Scientist: The target is a DUF503 domain-containing protein from Mesotoga.

Target sequence: MHVGYVTYLLRLYGISSLKEKRSIIRPILSDLRRNFNASVVETGKHDSKLEAEITVSMVACKRSELDSLFQSVWQRMIWNGVEVYGEEGEIW

Starting minibinder: SKDMNALKNIYMEALSGMKKIEKAVKDSEKLLEIVYDYRKQFFLIFHEAARTGKIDPDKMRKAKDQKLKDAIEKVKANA

Backbone model:
Amino acid sequence: MHVGYVTYLLRLYGISSLKEKRSIIRPILSDLRRNFNASVVETGKHDSKLEAEITVSMVACKRSELDSLFQSVWQRMIWNGVEVYGEEGEIW
Amino acid sequence: SKDMNALKNIYMEALSGMKKIEKAVKDSEKLLEIVYDYRKQFFLIFHEAARTGKIDPDKMRKAKDQKLKDAIEKVKANA
């Protein structure tokens, strides 16, 4: 059994207000919560229009399965049109 | 897929290069905006490749190299 978290460091382009940022981020959080058996929280950069931090925590039986799940989360971020400029986390 | 993994790796290399330039000019709002514009331009190219699944890794590596070169040259010209 393996447990891990990844904090995805996000850059938003074309955003002029925090209200616009929330209209981008809230659907991403909902999408991740629906499609992954995961804990999903916006964990930083709350006062920034330009950046966001989303942390995802998951468990899986195999390390390779957990790695694949975090790669799938990354792909959903890209598909939603946000830049992922960094990932920070640990897997045990 | 193999091509998507290559695309992600090329993208992360581009970001690593852009972040080095950003760190070097961190005290200049003018120069940071220049670097962020080139970073945005590359992200748009990358996002289109990822969205469509039409991934040519060699073309993407060339685009990465050119965007990094252009960013450095523009920063030097405005420093």

Colleague: All structures and binding changes here come from a computational model, not from measurement.

Scientist: What does K8A do in the binder's first helix?

Colleague: K8 hydrogen-bonds to target Q71, rests against W74 and forms a salt bridge with E87. The predicted effect is strongly negative. No reliable binding arrangement emerges, probably because alanine is too short to replace those interactions.

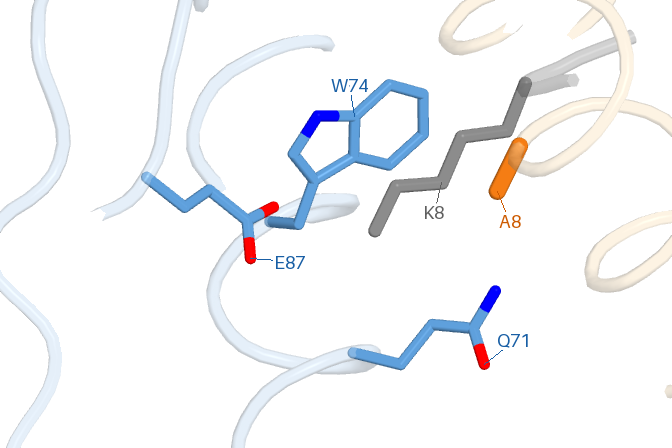
K8A beside target Q71, W74 and E87, with the old side chain gray, the new one orange and target residues blue. In every panel, a dashed line is a polar contact in that particular model; some don't hold up in repeat predictions, and the text doesn't count them.

Scientist: And Y36R, in the second helix?

Colleague: Y36 lies against target R11. The predicted effect is neutral, so the starting design remains the current lead. Arginine puts a second positive charge near R11, apparently at little cost.

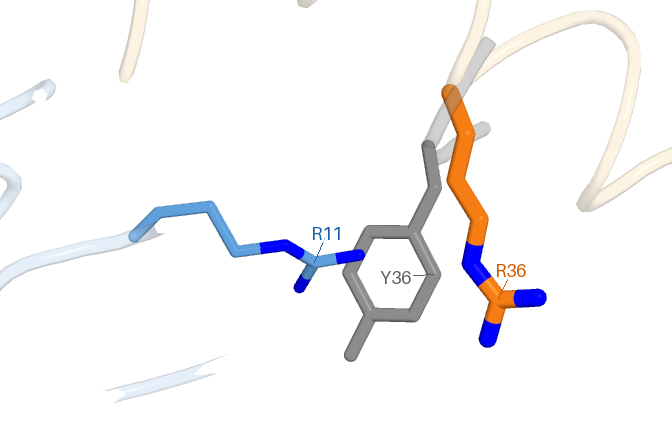
Y36R beside target R11.

Scientist: What about A50I, further along that helix?

Colleague: A50 only grazes target I78 and W79. Here the predicted effect is strongly positive, and this variant becomes the current lead. Isoleucine meets W74, I78 and W79, probably filling out a hydrophobic patch on the target's helix. Meanwhile, binder Y11 shifts its hydrogen bond from target E83 to the V84 backbone, and binder K8 loses its bond to Q71.

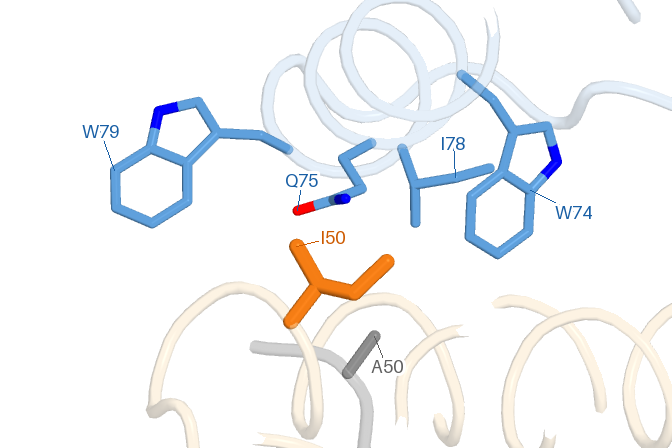
A50I with target W74, Q75, I78 and W79.

Scientist: With I50 in place, how does K8L fare?

Colleague: K8 still touches target W74 and pairs with E87. The mutation has a strongly negative predicted effect. Leucine contacts target Q71, W74 and Q75 but offers E87 no partner, suggesting that packing alone is insufficient here.

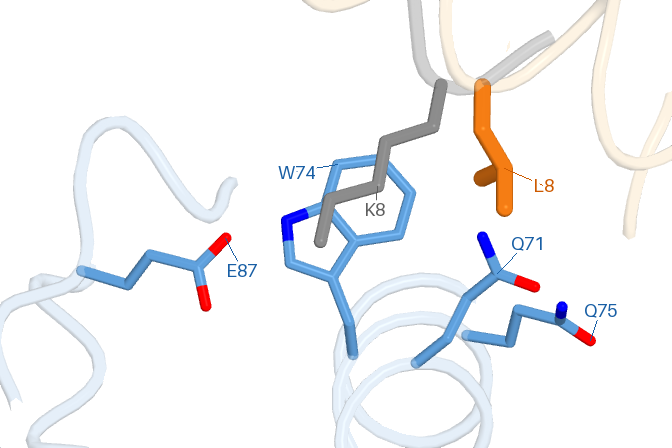
K8L with target Q71, W74, Q75 and E87.

Scientist: What happens with R39Q, in the second helix?

Colleague: R39 forms a salt bridge with target E83 and leans on Y85. The predicted effect is negligible. Glutamine only brushes target R11 and Y13, so the bridge seems dispensable, though new contacts elsewhere, such as binder L7 with target W74, may compensate.

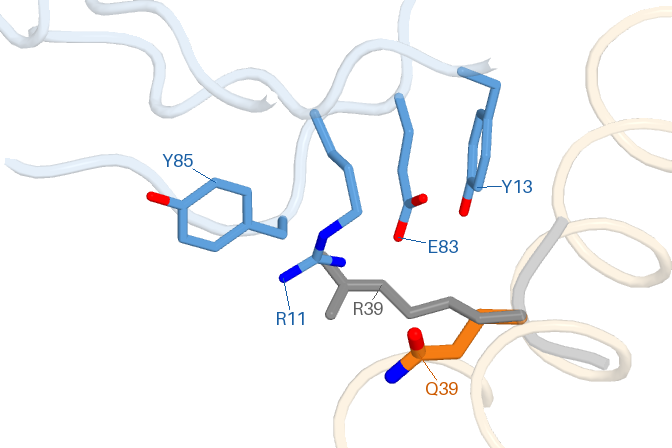
R39Q with target R11, Y13, E83 and Y85.

Scientist: And its neighbor, K40V?

Colleague: K40 rests on Y13 in a target loop. This comes out neutral in the prediction. Valine keeps that contact, which apparently needs no charge.

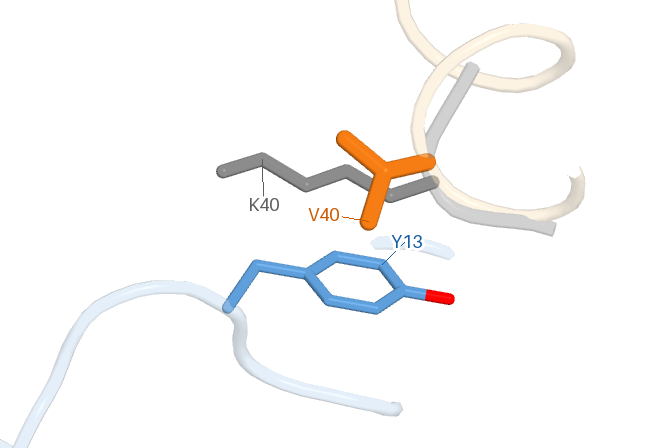
K40V beside target Y13.

Scientist: How about M4S, early in the first helix?

Colleague: M4 sits against target Q75. There is essentially no predicted effect. Serine hydrogen-bonds to Q75 and, through its own backbone, to target Q71, perhaps offsetting the lost packing.

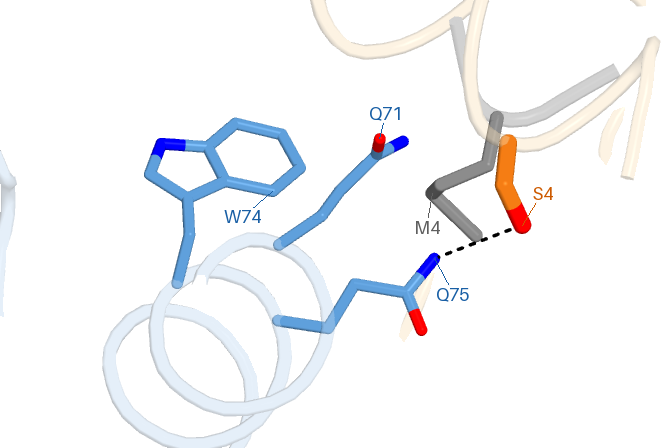
M4S with target Q71, W74 and Q75.

Scientist: And K19M, later in that helix?

Colleague: K19 touches target Y85 and hydrogen-bonds to its backbone. The predicted effect is again neutral. Methionine loses the bond and most of the contact, suggesting that neither contributes much.

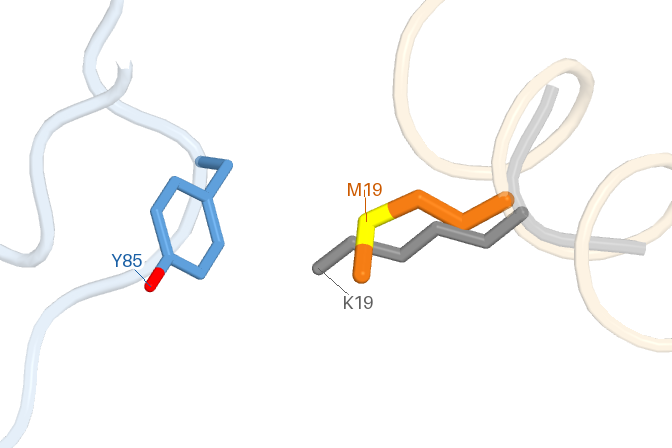
K19M beside target Y85.

Scientist: What does H47R do in the second helix?

Colleague: H47 contacts target I78 and W79 and hydrogen-bonds to the W79 backbone. Predicted binding hardly changes. Arginine bonds to the backbones of both, so it plausibly fills the same role as a hydrogen-bond donor.

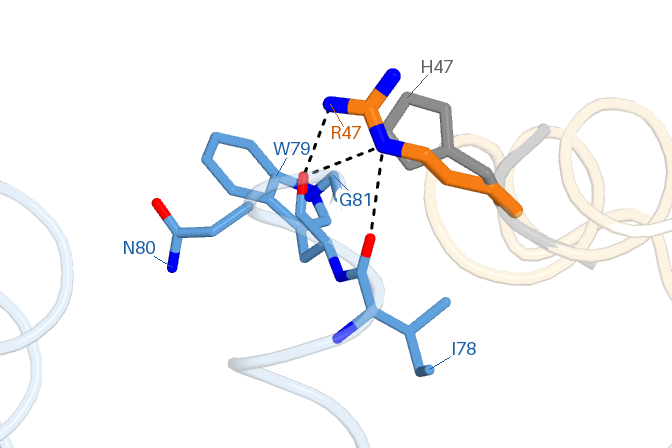
H47R with target I78, W79, N80 and G81.

Scientist: What about I50Y?

Colleague: I50 nestles against target W74, I78 and W79. The predicted effect is negative, and large. Tyrosine keeps I78 and W79 and bonds to the target's Q75 backbone, but leaves W74, while binder K8 loses its salt bridge. The ring may be too bulky to fit without disturbing the interface.

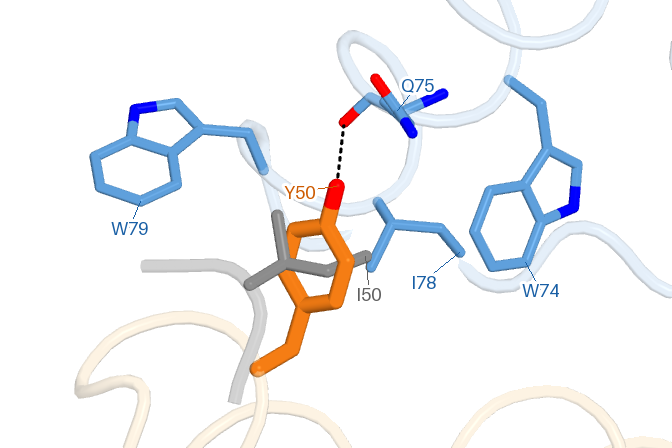
I50Y with target W74, Q75, I78 and W79.

Scientist: The current lead still carries only A50I. What if K8Y is added?

Colleague: It replaces the lysine spanning target W74 and E87. The predicted effect is positive, making K8Y/A50I the current lead. Tyrosine lies against target Q71, W74 and E87 and hydrogen-bonds to E87, while binder L7 and M12 gain contacts. It probably succeeds by combining a broad packing surface with the polar tip that leucine lacks.

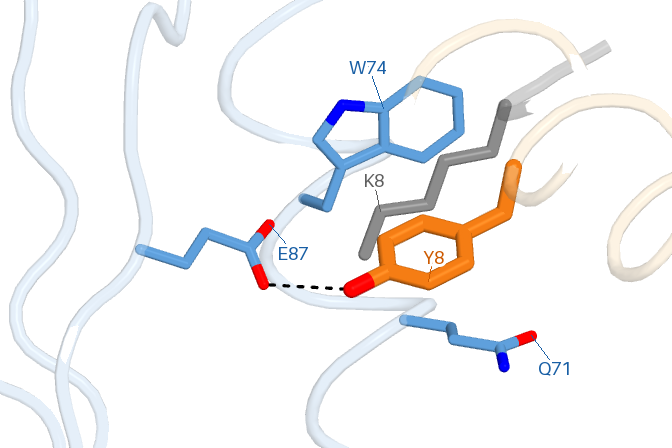
K8Y with target Q71, W74 and E87.

Scientist: How does K40L compare with that lead?

Colleague: K40 still touches target Y13. The predicted effect is neutral. Leucine preserves the contact, as valine does, so various aliphatic side chains seem adequate.

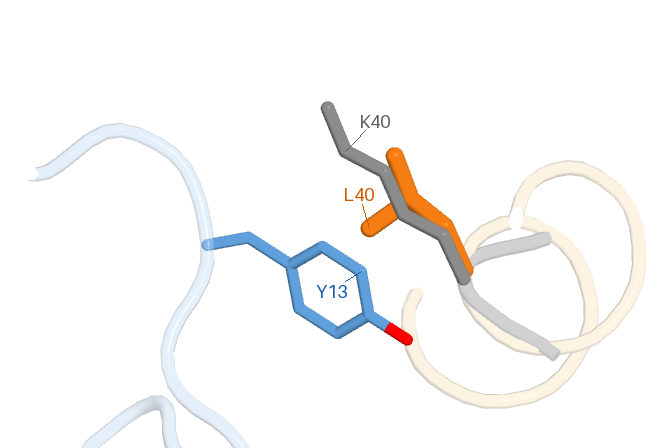
K40L beside target Y13.

Scientist: And H47A?

Colleague: H47 lies against target I78 and W79, bonding to the latter's backbone. This variant has a negative predicted effect and is set aside. Alanine scarcely reaches I78, and probably suffers from losing the packing and hydrogen bonding that histidine and arginine both provide.

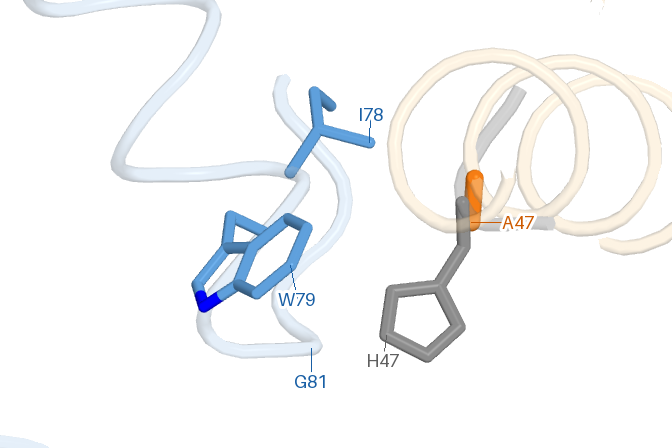
H47A with target I78, W79 and G81.

Scientist: What about F46V, one position earlier?

Colleague: In the current lead, F46 only skims target I78. The prediction shows a positive effect, so K8Y/F46V/A50I takes over. Valine contacts target W74, while binder F43 loses touch with target Y13. The smaller side chain may fit better against the target's helix, though the contacts don't settle why.

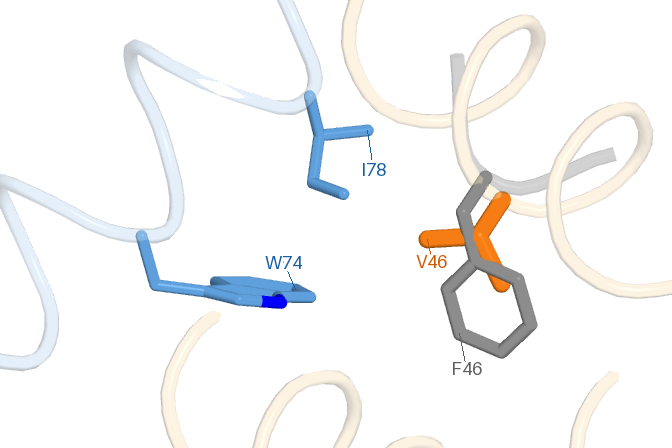
F46V with target W74 and I78.

Scientist: And F43Y, a helical turn away?

Colleague: F43 covers target I78, G81, V82 and E83. The predicted effect is negligible, and phenylalanine stays. Tyrosine adds hydrogen bonds to the G81 and V82 backbones, which may only repay the cost of removing water from its hydroxyl.

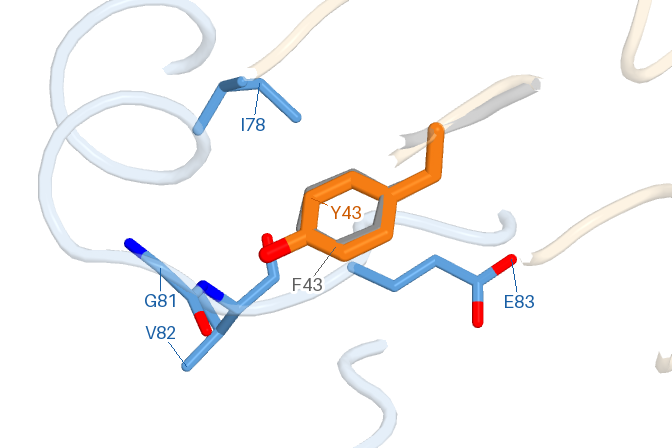
F43Y with target I78, G81, V82 and E83.

Scientist: How does R39L fare?

Colleague: R39 pairs with target E83, touches Y85 and sits near the like-charged R11. The predicted effect is strongly negative, and the binder cannot be placed with confidence. Since glutamine is tolerated in an earlier lead, the likely problem is a nonpolar side chain among charged neighbors, more than the lost salt bridge.

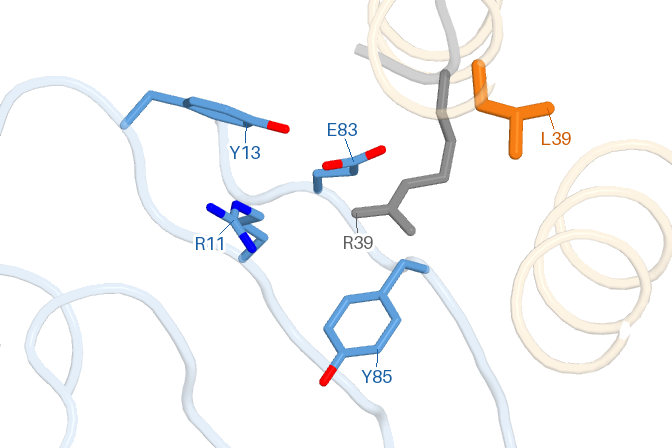
R39L laid onto the earlier design's pose, with target R11, Y13, E83 and Y85.

Scientist: What does I50V do?

Colleague: I50 now contacts target W74, Q75, I78 and W79. With a neutral predicted effect, the current lead stands. Valine retains I78 and W79, suggesting that a compact, branched side chain covering those two is enough.

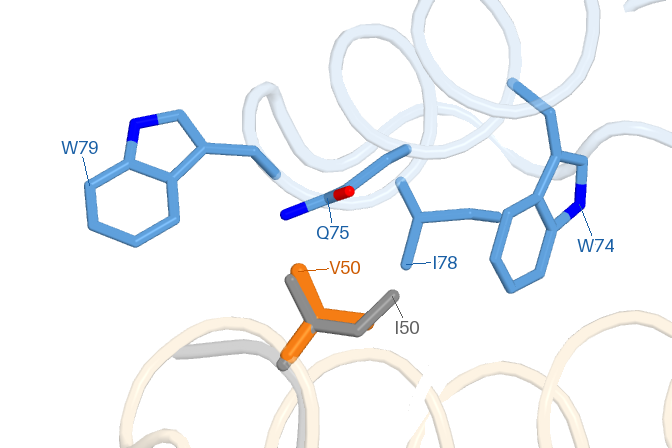
I50V with target W74, Q75, I78 and W79.

Scientist: Which design is best overall?

Colleague: K8Y/F46V/A50I, whose interface is confidently modelled. Relative to the start, the predicted effect is strongly positive.

Final sequence: SKDMNALYNIYMEALSGMKKIEKAVKDSEKLLEIVYDYRKQFFLIVHEAIRTGKIDPDKMRKAKDQKLKDAIEKVKANA

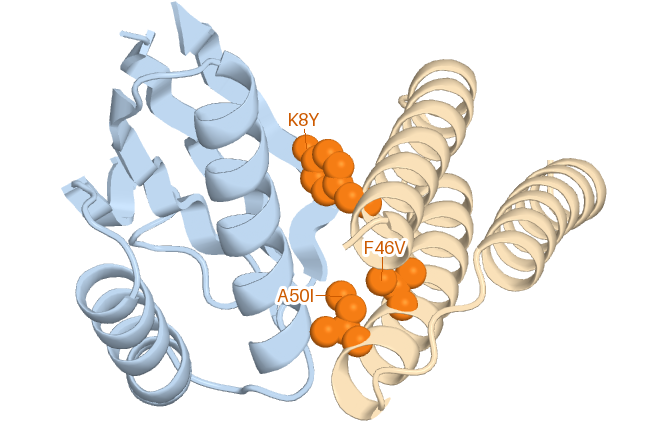
The final complex, with the target pale blue, the binder pale orange and the side chains of K8Y/F46V/A50I as orange spheres.

Scientist: So what does this target want from a binder?

Colleague: The predictions favor hydrophobic coverage of target W74, I78 and W79, with polar partners along the strand from E83 to E87. On the binder, that means isoleucine or valine at 50, valine over phenylalanine at 46, and a side chain at 8 that both packs against W74 and bonds to E87, with tyrosine the best tried. Position 47 favors a donor long enough to reach the target's backbone, and 39 a polar or positively charged residue. Binder Y11 and F43 bridge the target's helix and strand, though Y11 is never varied and 43 is tried only with aromatics.

Binder positions 4, 19, 36 and 40 tolerate the mutations tried. The predictions disfavor alanine at 8, 47 or 50, leucine at 8 or 39, and a bulky tyrosine at 50.